The target is a bacterial Pleckstrin homology domain-containing protein from Eubacteriales.

Target sequence: MSFLDKLGFRKDKPPKDPNSPKFKRFMAERLHEKHVRYVLERDEKGEDRIIAREGFIHVSNDELAIICGGVVVFRTVVLNMEAWEFMSLEGATISGFDLDKGKIRTVMAYYKYYRK

Starting nanobody, numbered sequentially along the chain: EVQLLESGGGEVQPGGSLRLSCAASGFTVSSYAMHWYRQAPGKQREWVSTIFVNGVTFYAESVKGRFTISRDNAKNTLYLQMSSLRAEDTAVYYCARRNPGDPGRLVWGQGTLVTVKP

Structure prediction before any mutation:
Amino acid sequence: MSFLDKLGFRKDKPPKDPNSPKFKRFMAERLHEKHVRYVLERDEKGEDRIIAREGFIHVSNDELAIICGGVVVFRTVVLNMEAWEFMSLEGATISGFDLDKGKIRTVMAYYKYYRK
Amino acid sequence: EVQLLESGGGEVQPGGSLRLSCAASGFTVSSYAMHWYRQAPGKQREWVSTIFVNGVTFYAESVKGRFTISRDNAKNTLYLQMSSLRAEDTAVYYCARRNPGDPGRLVWGQGTLVTVKP
Repeated sequence: MSFLDKLGFRKDKPPKDPNSPKFKRFMAERLHEKHVRYVLERDEKGEDRIIAREGFIHVSNDELAIICGGVVVFRTVVLNMEAWEFMSLEGATISGFDLDKGKIRTVMAYYKYYRK
Repeated sequence: EVQLLESGGGEVQPGGSLRLSCAASGFTVSSYAMHWYRQAPGKQREWVSTIFVNGVTFYAESVKGRFTISRDNAKNTLYLQMSSLRAEDTAVYYCARRNPGDPGRLVWGQGTLVTVKP
């Protein structure tokens, strides 16, 4: 963290357009190495299911993966995703084409550690 | 208010073609990832195709090579060009976008019925 970051000049302001490549890269950087308590996936009827517990988010080679217990439960290309942090800052919603499942998926990753 | 209105469905013979349209209002179609889903009788709604903001497209394996997703930003409209239609493509087709009030959900249109006669 740079000196300017400590004075409130840090680059943690998201780009204005949440659909822009800059915003997607910003979100990937923010999510990288976040520890995750659990991951939900919402079905078409609006019911959430816990699909994994205890993991982390890893970003490498322009891909984002959520890994729980050594298993990749979600993997997508950063520029082909949409990501939003909850207003509570307790986690994030991530939607994208899953490279392993071959379809669009939307997951909610709940952080293990978060700030208020 | 975000609204999505699908049209262009109808009856078609196997091997035929249809183009579905999704007229959007309340937002700019080029500013969001846009999706097509379908629901066949007695089945769960399934993903068909997506076009992302940067124009990259993806297709379900069952439709790859036969369906083309596109958009016309001047008309604020999403399209699905369907060709080489099969009986198993019979379904209600929906366009969808992310719900801004609940990012874990999609906003759906009313759907348009495509029937491919056996």

All structures and binding outcomes here are computed predictions, not measurements.

## Design 1: Arg98→His

Arg98, in the binder's CDR3 loop, lies against target Trp84 and hydrogen-bonds to Ser95 and Thr106. With histidine there, predicted affinity is lower than for the starting nanobody, which remains the reference, the best design so far. The model cannot place the variant confidently; histidine may be too short to reach arginine's partners.

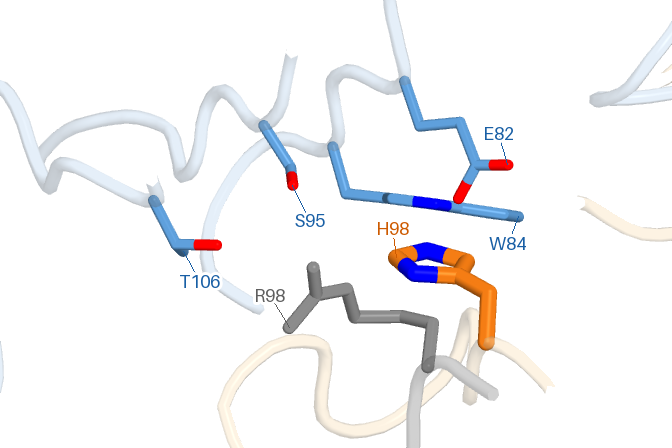
Arg98→His near target Glu82, Trp84, Ser95 and Thr106, with the old side chain gray, the new one orange and target residues blue. These views use one predicted model apiece and draw its polar contacts as dashes; the text goes by what most predictions agree on, which may be fewer bonds.

## Design 2: Thr50→Met

Methionine replaces Thr50, a CDR2 residue touching target Ile104. By the model, this design is less likely to bind. No reliable binding arrangement emerges, perhaps because the longer side chain lacks room.

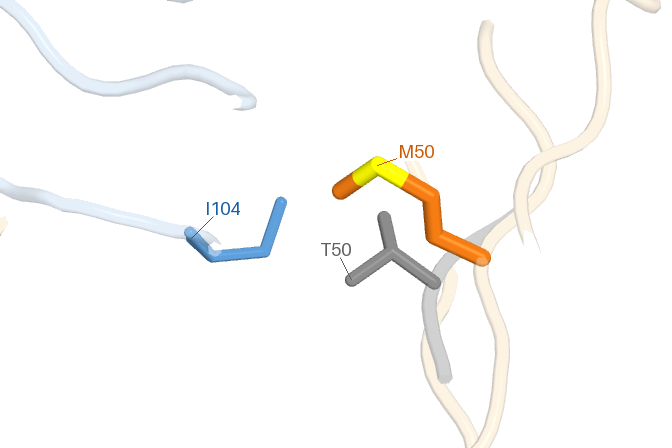
Thr50→Met beside target Ile104.

## Design 3: Phe58→Ile

Phe58 in CDR2 rests against target Asn80 and Phe97. Substituting isoleucine lowers predicted affinity and leaves the binder's placement uncertain. A branched side chain may be a poor replacement for a flat face beside the target's aromatic ring.

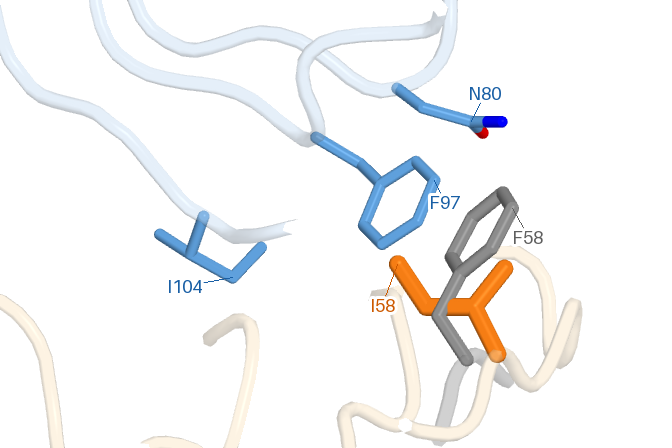
Phe58→Ile with target Asn80, Phe97 and Ile104.

## Design 4: Gly104→Leu

Gly104 in CDR3 only grazes target Arg42, Thr93 and Thr106. With leucine, predicted affinity is higher, and this design becomes the reference.

Leu104 packs against target Arg42, Thr93 and Met108, probably filling space that glycine leaves empty. Elsewhere, binder Gln44 gains contact with target Glu44, while binder His35 loses target Ile104 and binder Asp102 loses its salt bridge to target Arg42.

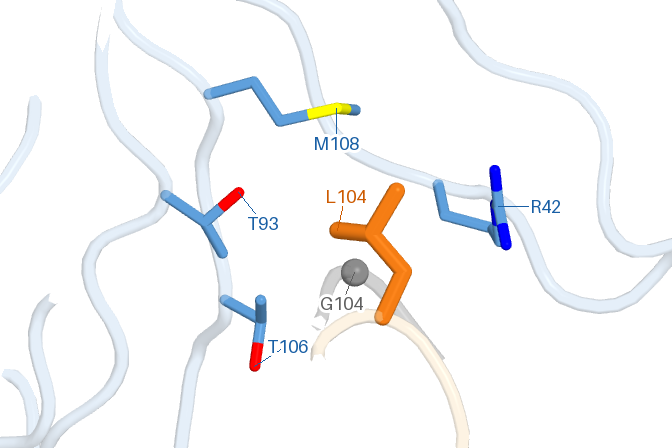
Gly104→Leu among target Arg42, Thr93, Thr106 and Met108.

## Design 5: Ala33→Gly

Glycine removes the methyl group of Ala33, a CDR1 residue that scarcely reaches target Glu82. The model finds binding much less likely and offers no dependable complex. So faint a contact does not explain this, though glycine's flexibility might unsettle the loop.

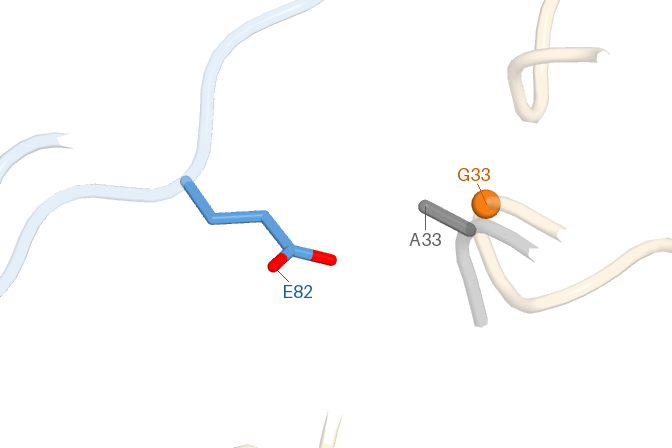
Ala33→Gly near target Glu82.

## Design 6: Leu104→Phe

Phenylalanine replaces binder Leu104, which touches target Arg42, Thr93 and Met108. Predicted affinity is far lower, and the binder has no well-defined position. Both residues are hydrophobic, so the ring's bulk and rigidity are the likely problem.

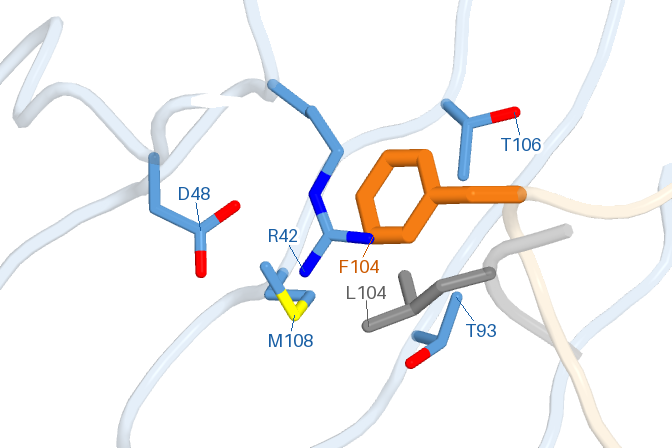
Leu104→Phe among target Arg42, Asp48, Thr93, Thr106 and Met108.

## Design 7: Pro103→Leu

In the reference, Pro103 of CDR3 leans on target Trp84. Leucine here makes the design much more likely to bind, by the model, and joins Leu104 in the new reference.

Leu103 keeps the Trp84 contact and adds target Glu82, Ala83 and Thr93. Binder Pro100 now meets target Pro18, and binder Arg98 exchanges its Trp84 contact and Glu82 salt bridge for packing against Glu82. Leucine plausibly covers more of the target's strand surface, and removing proline may also let the loop settle differently.

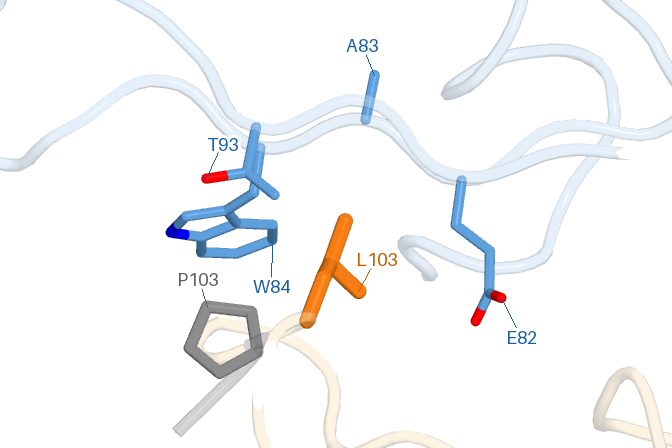
Pro103→Leu with target Glu82, Ala83, Trp84 and Thr93.

## Design 8: Asn54→Thr

Asn54 in CDR2 hydrogen-bonds to target Asn80. Changing it to threonine gives lower predicted affinity. Thr54 also hydrogen-bonds to Asn80, so the contacts do not explain the difference.

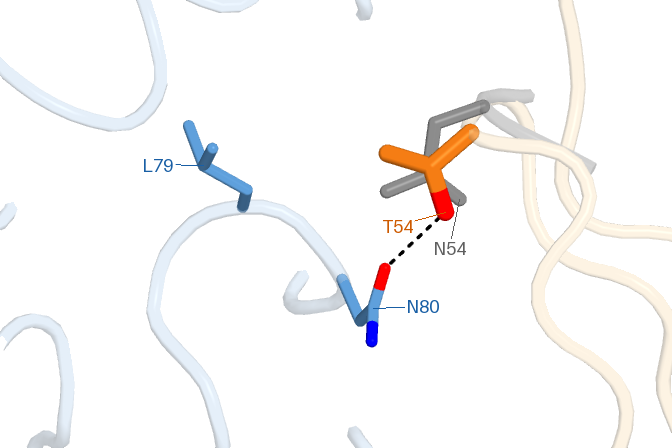
Asn54→Thr beside target Leu79 and Asn80.

## Design 9: Leu104→Asp

Aspartate puts a negative charge where binder Leu104 meets target Arg42, Thr93, Thr106 and Met108. Binding is far less likely in the model, which finds no convincing arrangement. Despite the nearby positive arginine, this spot appears to favor a medium-sized nonpolar residue; burying a carboxylate means stripping away tightly held water.

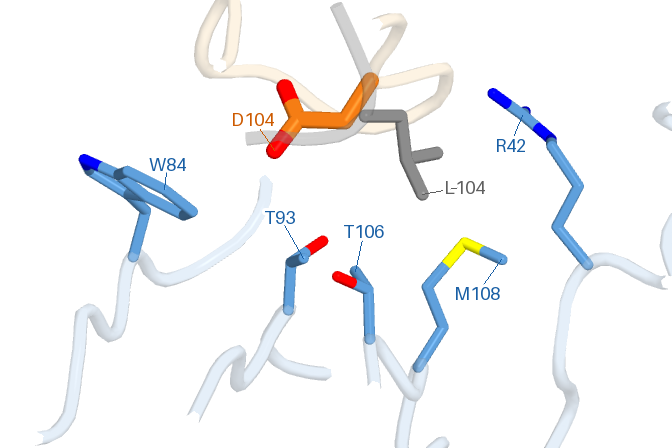
Leu104→Asp among target Arg42, Trp84, Thr93, Thr106 and Met108.

## Design 10: Phe52→Gly

Phe52 in CDR2 sits against target Asn80 and Ile104. When glycine takes its place, predicted affinity is lower. Gly52 makes no consistent contact with the target, suggesting that the ring supplies useful packing.

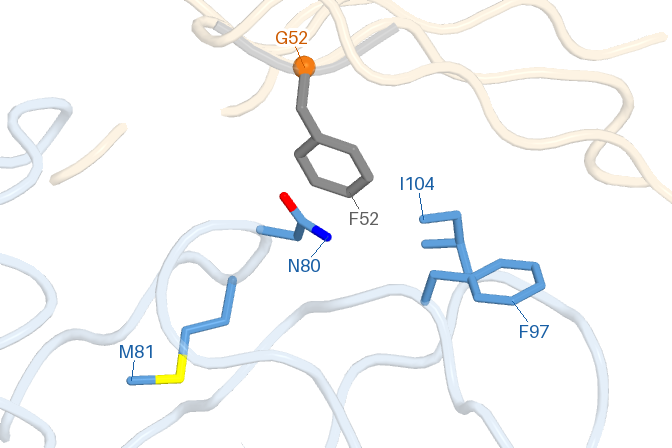
Phe52→Gly with target Asn80, Met81, Phe97 and Ile104.

## Design 11: Leu103→Tyr

Tyrosine replaces binder Leu103, which spans target Glu82, Ala83, Trp84 and Thr93. The result is a much lower predicted affinity.

Tyr103 touches only Trp84, and binder Arg98 returns to its earlier Glu82 salt bridge and Trp84 contact. Binder Pro100 and Leu104 lose target Pro18 and Thr93, respectively. The large ring probably cannot sit where leucine does and shifts the loop.

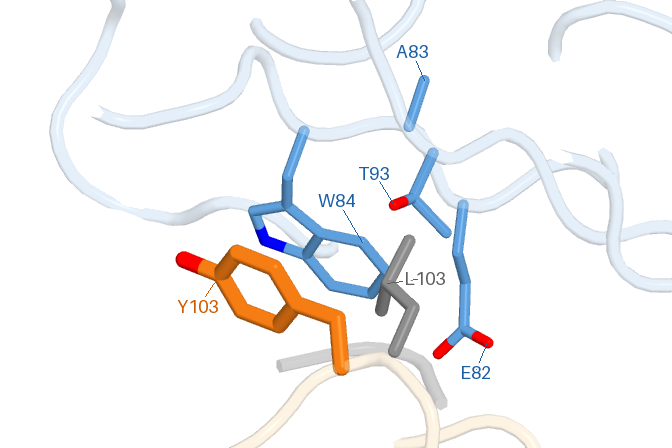
Leu103→Tyr near target Glu82, Ala83, Trp84 and Thr93.

## Design 12: Leu103→Glu

The same leucine, lying across target Glu82, Ala83, Trp84 and Thr93, becomes glutamate. By the model, the variant is far less likely to bind, and its placement is unresolved. Repulsion from Glu82 and lost nonpolar packing are plausible causes.

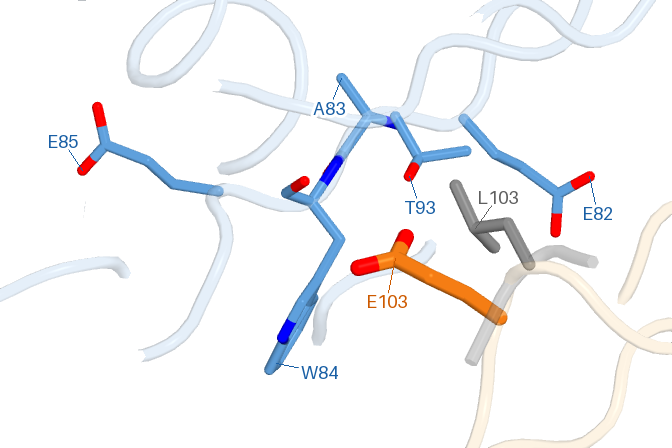
Leu103→Glu laid onto the earlier design's pose, with target Glu82, Ala83, Trp84, Glu85 and Thr93.

## Design 13: Phe58→Ile

This substitution now enters a binder carrying Leu103 and Leu104, in which Phe58 touches only target Phe97. Predicted affinity is much lower. Ile58 contacts target Ile104 as well as Phe97, so lost partners cannot explain the drop. As in design 3, shape may be what matters.

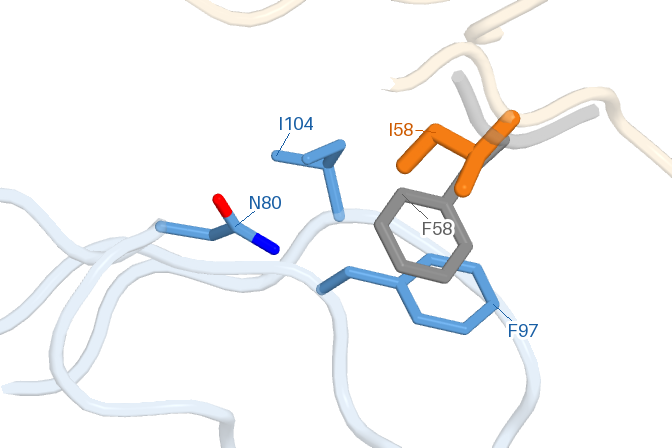
Phe58→Ile beside target Asn80, Phe97 and Ile104.

## Design 14: Leu103→Arg

Arginine brings a positive charge to where binder Leu103 covers target Glu82, Ala83, Trp84 and Thr93. The model rates this design less likely to bind.

Arg103 retains only Trp84. Binder Arg98 again takes up its Glu82 salt bridge and Trp84 contact, but loses its hydrogen bond to target Thr106. Binder Val56 gains target Asn80, while binder Pro100 leaves target Pro18. Leucine's fit seems to matter more than a charge opposite to that of Glu82.

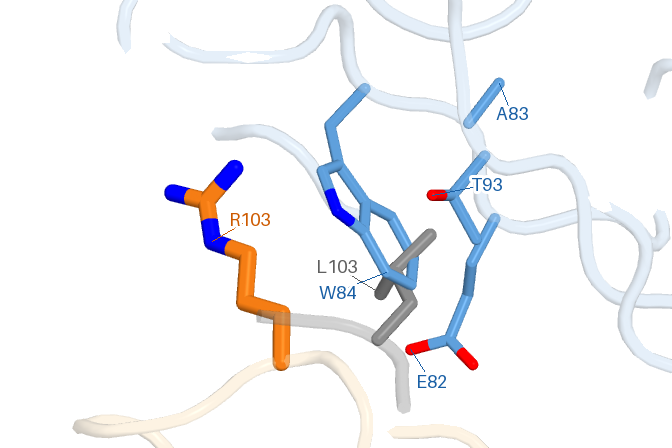
Leu103→Arg with target Glu82, Ala83, Trp84 and Thr93.

## Design 15: Phe58→Arg

Binder Phe58, against target Phe97, becomes arginine. Predicted affinity is higher, and Arg58 is carried forward in the reference with both leucines.

Arg58 keeps the Phe97 contact, and binder His35 regains target Ile104. Arginine's flat, charged end can lie against an aromatic ring, which isoleucine cannot mimic. Such a cation–π interaction might explain the gain, though the contacts show only packing.

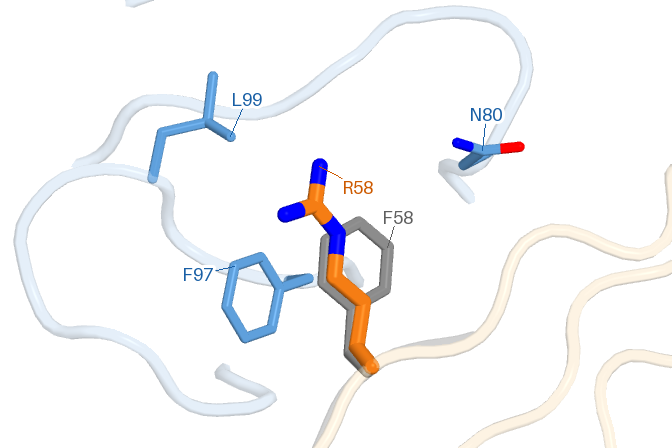
Phe58→Arg near target Asn80, Phe97 and Leu99.

## Design 16: Phe52→Pro

Binder Phe52 now touches target Asn80, Phe97 and Ile104. With proline instead, the model makes binding far less likely and yields no trustworthy complex. Proline removes the aromatic surface and may also distort the CDR2 backbone.

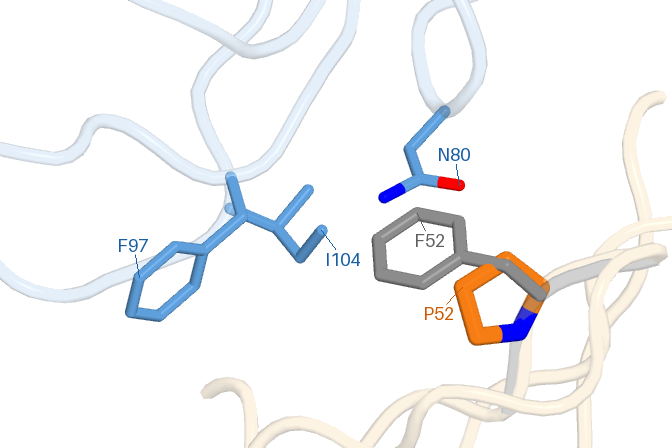
Phe52→Pro laid onto the earlier design's pose, with target Asn80, Phe97 and Ile104.

## Design 17: Arg98→Tyr

Tyrosine replaces binder Arg98, which lies against target Glu82 and hydrogen-bonds to Ser95 and Thr106. Predicted affinity is far lower.

Tyr98 keeps all these partners, but its CDR3 neighbors rearrange. Asp102 gains target Phe86 and a backbone hydrogen bond to Thr93, and Leu104 reaches target Glu82. Meanwhile, Leu103 loses target Glu82, Ala83 and Trp84, which is probably the costly change. A substitution can preserve its own contacts while disturbing those around it.

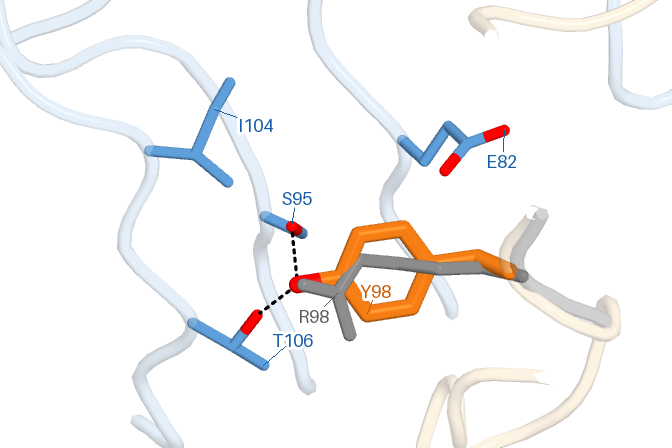
Arg98→Tyr among target Glu82, Ser95, Ile104 and Thr106.

## Design 18: Phe52→Tyr

Tyrosine adds a hydroxyl to binder Phe52, whose ring meets target Asn80, Phe97 and Ile104. This design is much less likely to bind, by the model.

Tyr52 keeps Asn80 and hydrogen-bonds to the backbone of Phe97, but no longer packs against Phe97 or Ile104. Binder His35 loses Ile104 too. Accommodating the hydroxyl seemingly costs more in packing than the new bond returns.

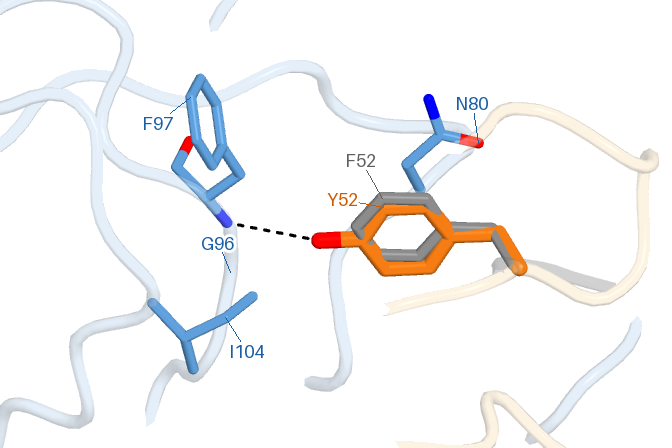
Phe52→Tyr with target Asn80, Gly96, Phe97 and Ile104.

## What this target wants

Design 15 is the best overall, combining Phe58→Arg, Pro103→Leu and Gly104→Leu. Its interface is modelled with confidence, and its predicted affinity is far higher than the starting nanobody's.

Final sequence: EVQLLESGGGEVQPGGSLRLSCAASGFTVSSYAMHWYRQAPGKQREWVSTIFVNGVTRYAESVKGRFTISRDNAKNTLYLQMSSLRAEDTAVYYCARRNPGDLLRLVWGQGTLVTVKP

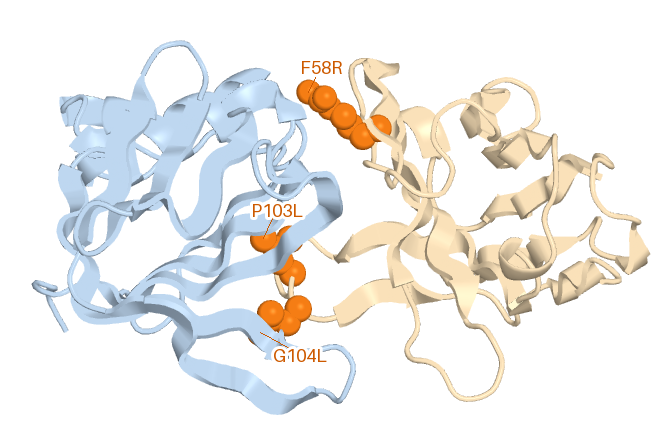
The final complex, with the target pale blue, the binder pale orange and side chains that differ from the start as orange spheres.

The predictions favor medium-sized aliphatic side chains where CDR3 meets the target's strands: Leu103 over target Glu82, Ala83, Trp84 and Thr93, and Leu104 against target Arg42, Thr93 and Met108. They also favor binder Arg98, which hydrogen-bonds to target Ser95 and Thr106 while leaving Leu103 in place.

A second patch centers on target Phe97 and Ile104, covered by binder His35, Trp47, Thr50, Phe52 and Arg58. Here the model prefers an unmodified phenyl ring at binder position 52, and arginine over phenylalanine over isoleucine at 58. Binder Ala33, Thr50 and Asn54 each do better than the single alternative tried.

The predictions argue against the aromatic and charged replacements tried for either leucine, histidine or tyrosine at 98, and glycine, proline or tyrosine at 52. Across both patches, they favor keeping well-fitted packing over trading it for a hydrogen bond or a complementary charge.